Tuning a minibinder against a VOC family protein

The target is a VOC family protein: MKRVTGIGGVFFKAENPKRLRDWYARHLGLPMKPFGSVVRWREFNDPEREGYTIWSPFPRDTKYFGEKSTDFMINFRVEDLDAVLRALRRERVRVEERVEELEYGRFAWIRDPEGNRVELWQPPARTPRPRKPTRTKNAKTRRRSK

The starting minibinder is: RDPWDALKAGELSREQLERALRAAQRILDGYGADDDEADEVVAALFAGYDDPDDLRAAAILVLFIARHSLAELDQ

Predicted structure:
């Protein structure tokens, strides 16, 4: 069974994040937003399924990549985070204890054999119908590959 | 520094992070950005998106970064 379904994010440390965003927009034509770029794609074996890769430079002093991190962090999109984490724990992969579990998306972090922090992300499935306010998903329908 | 760099660097206060999370949750629930957001840094994170998919991507990224930062403050 496929664990990773795509690259969800490419994050890296930058001396001057705005200057890099401007440079990539100007010279490579990345569609740039204040947070970075969203690069849309479709799955090779199921082209009706869309995916997104967020490309985003972070300030050098960010702690989001973890302590002792390299200058980058990759976010891998997963279909079923619970199943992936169970398998990884059985395989004795280092899985960080923090798992962020929200109706709007779930993510966890692991370490590879070279100590790089890797982010795993299960995006929300679909927008739920409106309910009494709590931790509900978006009401709007989004275009997503299935 | 600009609002997105401040968020990414962990420079937002607990109150700003909580405001950003609530705003992101409202966007993901389908209520859109709150034009009346009083905190200028938080407001800027969600301003200026013509494409609703870009606003949703912004909200998702805010959700991940801000919850990470809040968890670090609680340690």
């Amino acid at each position: 069974m496929k664990r990773v379904t795509g690259i969800g994010g490419v994050f890296f440390k930058a001396e001057n994040p705005k200057r890099l965003r401007d440079w990539y927009a100007r010279h490579l034509g990345l569609p740039m937003k204040p947070f970075g770029s969203v690069v849309r794609w479709r799955e090779f074996n199921d082209p009706e399924r869309e995916g997104y890769t967020i490309w985003s430079p972070f300030p050098r002093d960010t702690k989001y990549f973890g302590e002792k991190s390299t200058d980058f962090m990759i976010n891998f999109r997963v279909e079923d985070l619970d199943a992936v984490l169970r398998a990884l724990r059985r395989e004795r992969v280092r899985v960080e204890e923090r798992v962020e579990e929200l109706e709007y998306g779930r993510f966890a972090w692991i370490r590879d054999p070279e100590g790089n922090r890797v982010e795993l992300w299960q995006p929300p499935a679909r927008t739920p119908r409106p309910r009494k306010p709590t931790r509900t998903k978006n009401a709007k329908t989004r275009r997503r590959s299935k | 520094r600009d609002p997105w760099d401040a968020l990414k660097a962990g420079e937002l206060s607990r109150e700003q992070l909580e405001r950003a999370l609530r705003a992101a949750q409202r966007i993901l629930d389908g209520y859109g950005a709150d034009d009346d957001e009083a905190d200028e840094v938080v407001a800027a994170l969600f301003a200026g998106y013509d494409d609703p998919d870009d606003l949703r991507a912004a909200a998702i990224l805010v959700l991940f970064i801000a919850r990470h930062s809040l968890a670090e403050l609680d340690q």

Every structure and binding change below is computed by a prediction model, not measured.

Problem: After the binder swaps D53E, I60T and L63D, does predicted binding go down?

Solution: Yes, it goes down, so the starting sequence remains the working design. All three swaps lie in the binder's fourth helix. E53 loses the salt bridge to target R40, and D63 gives up leucine's packing against target L102, while T60 adds a hydrogen bond to target Y52. Binder R67 also loses its salt bridge to target E100. A carboxylate at 63 probably suits its nonpolar surroundings poorly, but the effects cannot be separated.

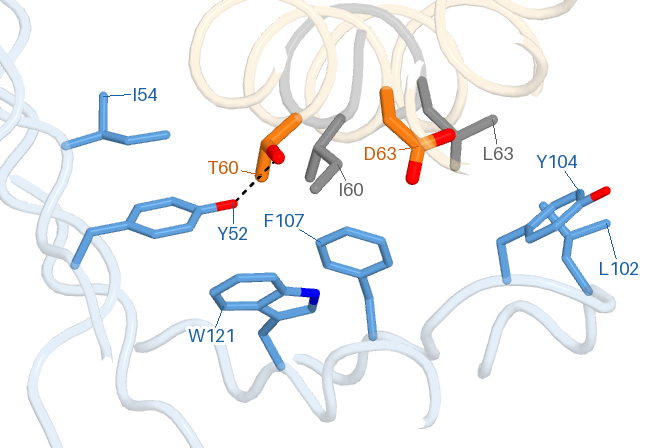
I60T and L63D near target Y52, I54, L102 and W121, with old side chains gray, new ones orange and target residues blue. Dashes in these pictures mark polar contacts in a single prediction; a bond that most other predictions lack is treated as absent in the text.

Problem: Does the mutant with K8W, E11D and E72N show higher predicted affinity than the working design?

Solution: No, far lower, and it is discarded. The model cannot place it reliably. In the first helix, binder K8 normally hydrogen bonds to target S56 and the backbone of F35 and P57. A rigid tryptophan is unlikely to reproduce that network, although the other swaps may contribute.

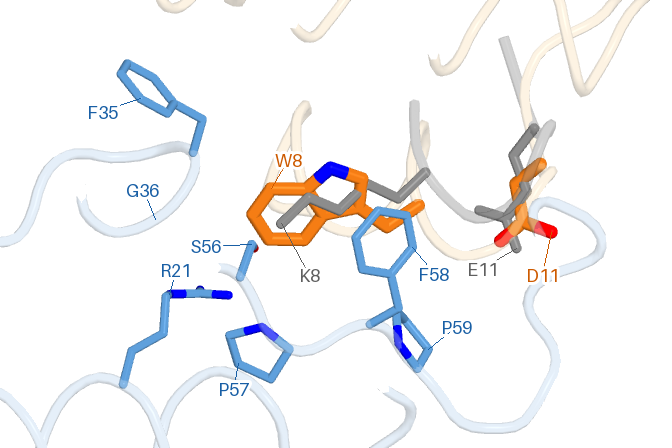
K8W and E11D, with target R21, F35, S56, P57, F58 and P59.

Problem: How does R22E rate as a change to predicted binding?

Solution: Beneficial, most likely, and this mutant becomes the working design. Position 22, in the second helix, makes no lasting target contact with either side chain. Elsewhere, binder R56 gains packing against target Y52 and binder A9 leaves target P59. The contacts do not explain why reversing this charge helps.

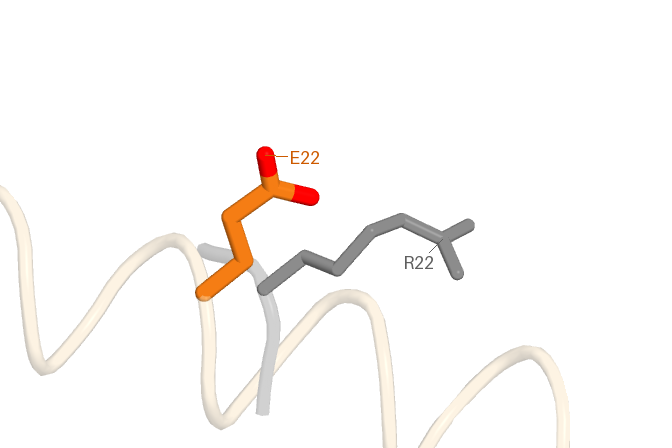
R22E, with no target residue close enough to be drawn.

Problem: Is E72R expected to leave binding better or worse than in the working design?

Solution: Worse, so E72 stays. This fourth-helix glutamate only grazes target K63, whereas arginine rests against it, bringing like charges together. Binder D29 also loses packing against target Y104, and binder R56 leaves target Y52. Giving up a negative charge near the lysine may be the cost.

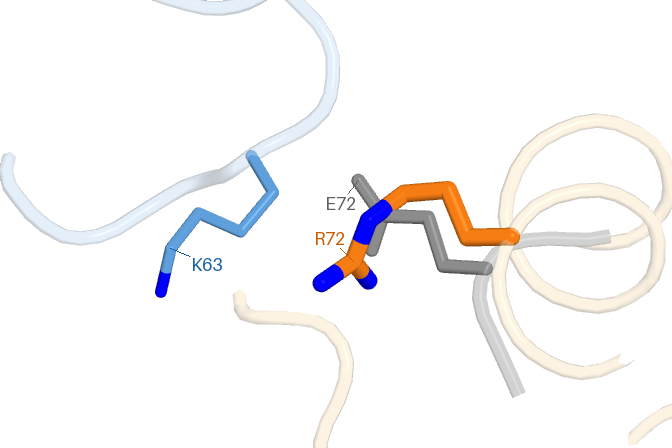
E72R beside target K63.

Problem: What do W4Y, L61K and F64W together do to complex formation?

Solution: It is predicted to be strongly disfavoured, and the swaps are dropped. No dependable bound arrangement emerges. In the working design, W4 lies against target P34 and F35, while L61 and F64 cover a hydrophobic surface including target F11, I54, F107 and W121. Burying lysine there is a plausible culprit, though not an isolated one.

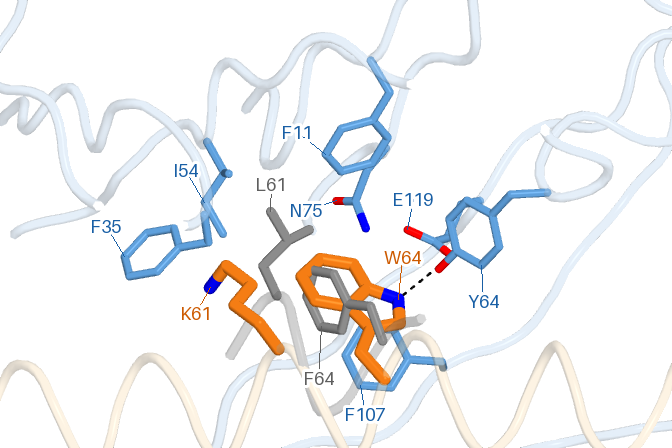
F64W and L61K among target F11, F35, I54, Y64, N75 and F107.

Problem: With R1K, D2S and A58D, does modelled binding fall?

Solution: Yes, sharply, and the working design stands. The mutant's placement is too uncertain to yield contacts. Before the swaps, binder R1 forms a salt bridge with target D61, binder D2 brushes target R21, and A58 in the fourth helix sits against target F35. Pressing aspartate against that ring is probably costly, but the swaps at the chain's start may matter too.

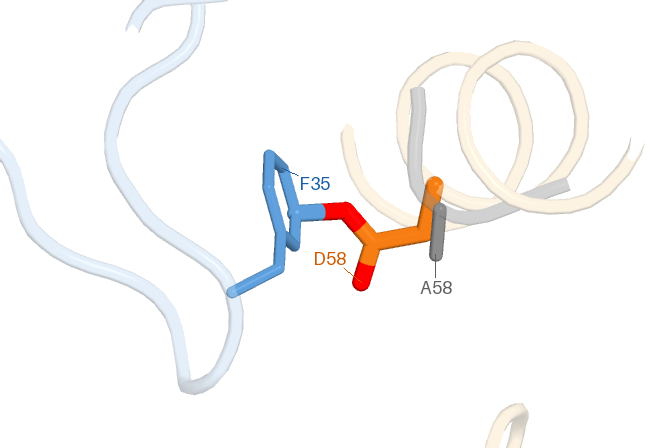
A58D beside target F35.

Problem: Does L61H enhance computed affinity over the working design?

Solution: No, it diminishes it, and L61 is kept. Histidine retains leucine's contacts with target F11, F35 and I54, reaches F58 and hydrogen bonds to S56. Meanwhile, binder Y49 and D53 lose packing against target K33 and R40, respectively. The new hydrogen bond may not repay the cost of stripping water from a polar ring in a hydrophobic site.

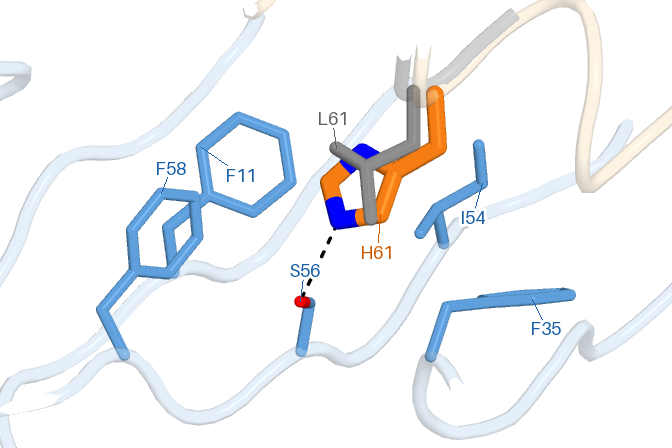
L61H among target F11, F35, I54, S56 and F58.

Problem: How would you rate D36E, A38E and I60L for predicted binding?

Solution: Neutral, most likely, and they are not carried forward. The new loop glutamates only skim the target's tail, from R143 to S145, where the old residues have no regular partner. L60 keeps isoleucine's packing against target I54 and W121 but loses Y52, suggesting some tolerance for a similar hydrophobic side chain.

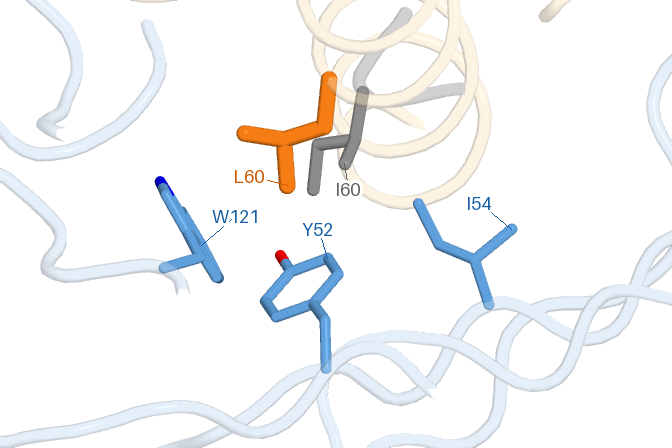
I60L with target Y52, I54 and W121.

Problem: Does I65M leave predicted binding better or worse than the working design's?

Solution: Worse, so I65 remains. This fourth-helix isoleucine rests on target F58, and methionine reaches target Y64 as well. The binder moves, gaining hydrogen bonds to target E103 and Y104 but losing contacts with target K33, R40 and Y52. The compact, branched side chain may seat the helix better.

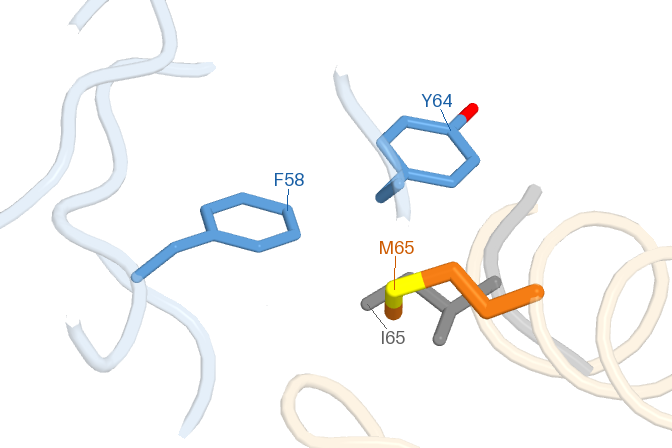
I65M beside target F58 and Y64.

Problem: What outcome would you predict for complex formation with W4M?

Solution: It is predicted to be disfavoured, and W4 is retained. Methionine in this first-helix position still meets target P34 and F35, but binder R56 leaves target Y52 and binder I60 leaves target W121. Tryptophan's broad, flat face probably covers the proline and phenylalanine better than a flexible chain can.

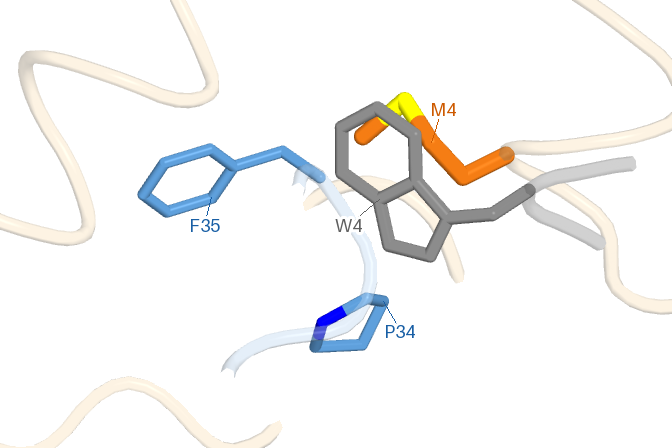
W4M against target P34 and F35.

Problem: After K8Y, does computed binding to the target weaken?

Solution: Yes, greatly, so K8 stays. Tyrosine keeps the hydrogen bonds to target S56 and the F35 backbone but loses the one to the P57 backbone. The binder shifts, and its Q25 and D29 stop packing against target Y104. Lysine's slim chain and ammonium tip seem to fit these backbone oxygens in a way a ring cannot.

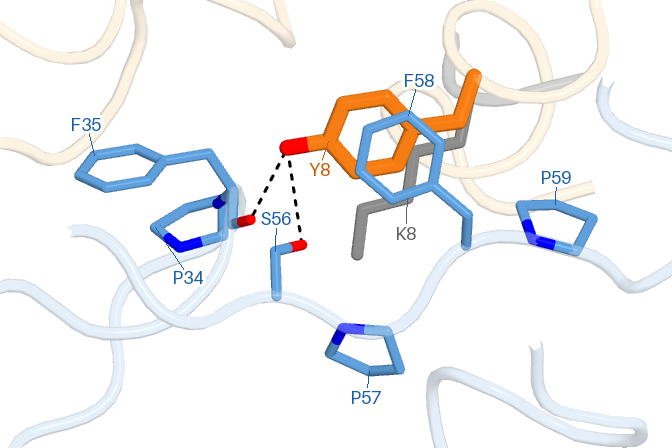
K8Y with target P34, F35, S56, P57, F58 and P59.

Problem: Is the E72Q mutant predicted to have greater affinity than the working design?

Solution: No, lower, and it is set aside. Glutamine, like glutamate, hardly reaches target K63, while binder D29 loses its hydrogen bond and packing with target Y104. Since both glutamine and arginine do worse here, the negative charge may help by attracting the lysine from a distance.

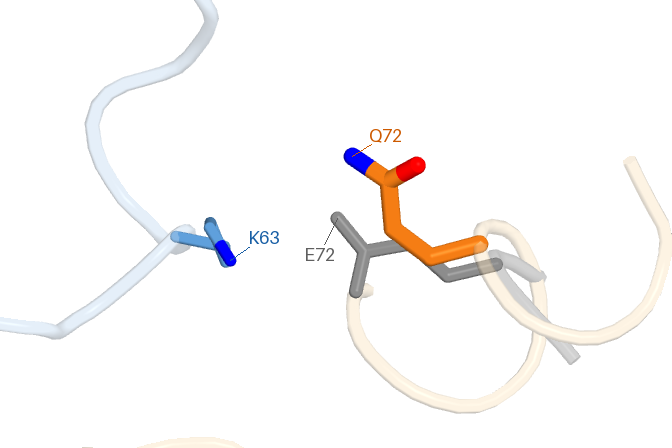
E72Q near target K63.

Problem: How do K8A, Q25E and L61F rate as a change to modelled binding?

Solution: Harmful, most likely, and none is kept. A8 still touches target F58 and P59 but loses lysine's side-chain hydrogen bonds. E25, in the second helix, nearly lets go of target Y104. The larger F61 extends to target S56 and F58, and the binder repositions. Any of these could contribute.

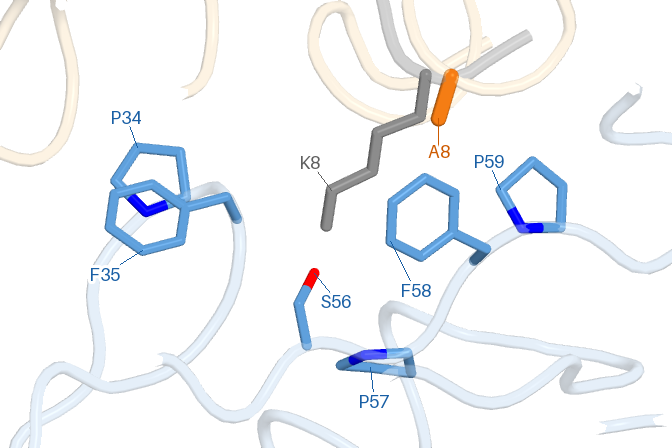
K8A with target F35, S56, P57, F58 and P59.

Problem: With W4L, is the binder expected to bind better or worse than the working design?

Solution: Much worse, so W4 stays again. Leucine still contacts target P34 and F35, yet the binder settles differently and loses packing against target Y104 and R40. As with methionine, hydrophobicity alone appears unable to replace the large ring.

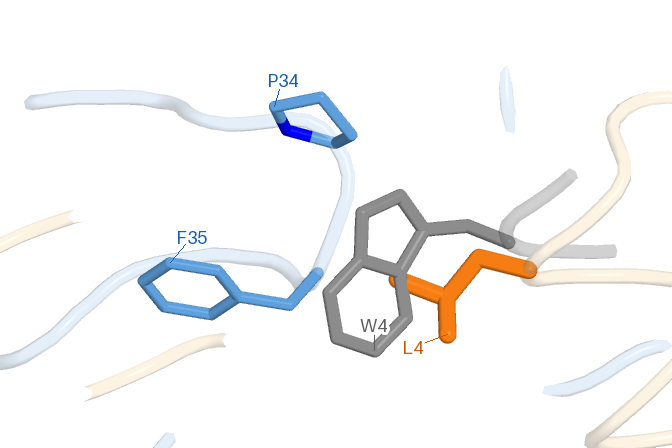
W4L against target P34 and F35.

Problem: How does L63R affect complex formation?

Solution: It is predicted to be heavily disfavoured, and the swap is rejected. Binder L63 nestles against target L102 and F107, whereas the arginine mutant finds no convincing placement. Together with the earlier mutant containing L63D, this suggests that the patch resists charge of either sign.

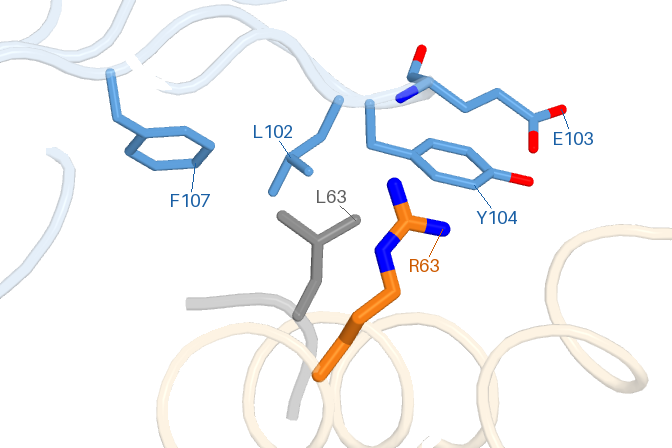
L63R near target L102, E103, Y104 and F107.

Problem: After Q25M, E40P and L63M, does predicted binding go down?

Solution: No, it goes up, and this mutant becomes the working design. M25 keeps glutamine's packing against target Y104, and P40, in the third helix, has no persistent target contact. M63 trades target L102 and F107 for Y104 and W121. Binder R67 gains packing against target F107 and W109 and a salt bridge to E119. Flexible, uncharged M63 may make room for R67, but no swap can be credited alone.

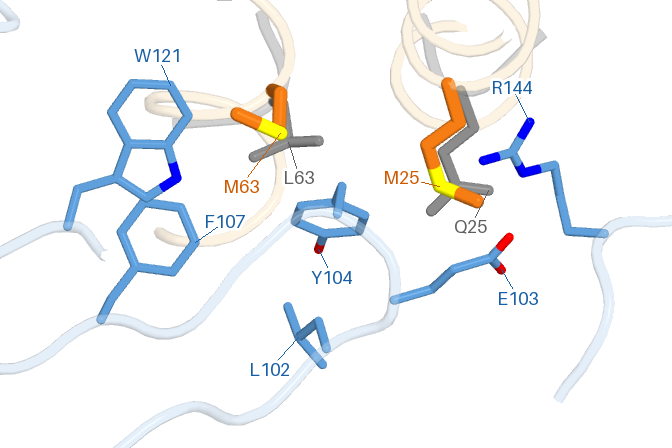
L63M and Q25M with target L102, E103, Y104, F107 and W121.

Problem: Does the mutant with L28V, Y31D and D53E show enhanced affinity in the model?

Solution: No, diminished, and it is not adopted. Second-helix V28 gains packing against target Y104, while loop residue D31 loses tyrosine's faint contact with target K132. E53 still touches target R40 but forfeits the salt bridge, along with the hydrogen bond to target Y52, and the binder shifts. Both mutants containing D53E lose that bridge, hinting that aspartate's shorter reach fits better.

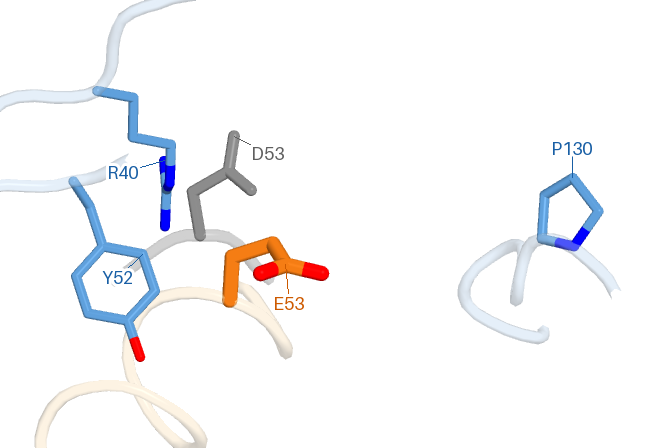
D53E with target R40, Y52 and P130.

Problem: How would you rate R26K, R56M and Q75N for predicted binding?

Solution: Neutral, most likely, so the working design is unchanged. Second-helix position 26 has no stable target partner either way, and terminal residue 75 still only brushes target R98. In the fourth helix, M56 leans on target Y52 as arginine does, so that contact may not need a charge.

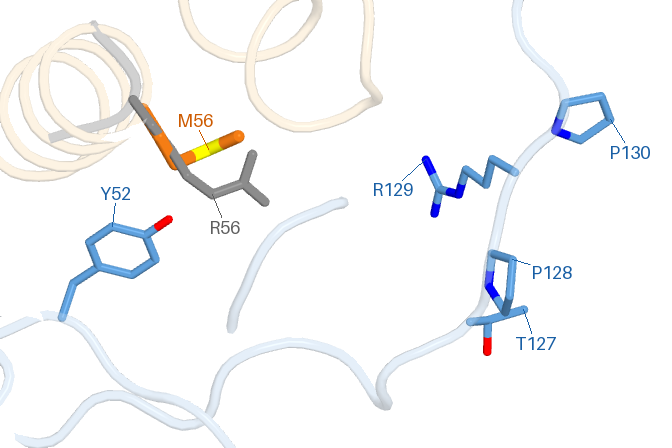
R56M near target Y52, T127, P128, R129 and P130.

The best design overall carries R22E, Q25M, E40P and L63M, and is predicted to bind far better than the start, with a confidently modelled interface: RDPWDALKAGELSREQLERALEAAMRILDGYGADDDEADPVVAALFAGYDDPDDLRAAAILVMFIARHSLAELDQ

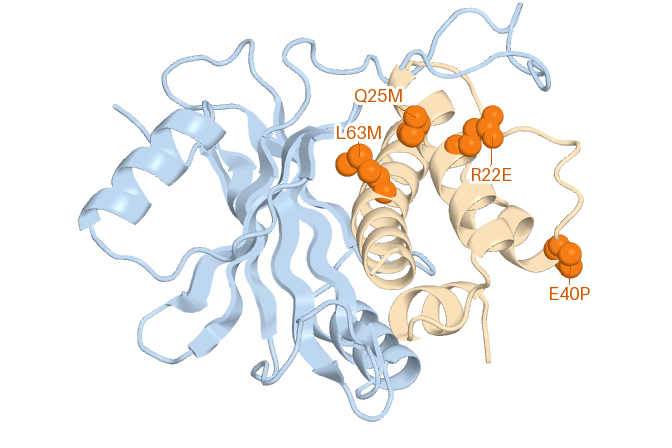
The whole final complex, with the target pale blue, the binder pale orange and side chains that differ from the start as orange spheres.

Against this target, the predictions favour a fourth helix with an uncharged, hydrophobic centre. Binder A57 and A58 sit against target F35, while binder I60, L61, M63, F64 and I65 cover target F11, I54, F58, Y104, F107 and W121. Leucine is preferred at 61 and isoleucine at 65, even over replacements that touch more of the target. Charged residues flank this centre: binder D53 pairs with target R40, D54 with target K33, and R67 with target E100 and E119. Glutamate is favoured at binder positions 22 and 72, despite little or no direct contact.

In the first helix, the predictions favour tryptophan at 4, over target P34 and F35, and lysine at 8, bonded to target S56 and the nearby backbone. In the second, methionine at 25 is compatible with target Y104. The changes to avoid are smaller aliphatic side chains at 4, aromatic rings at 8, loss of the acid at 72 and charge in the hydrophobic centre, most clearly at 63 and probably also at 58 and 61.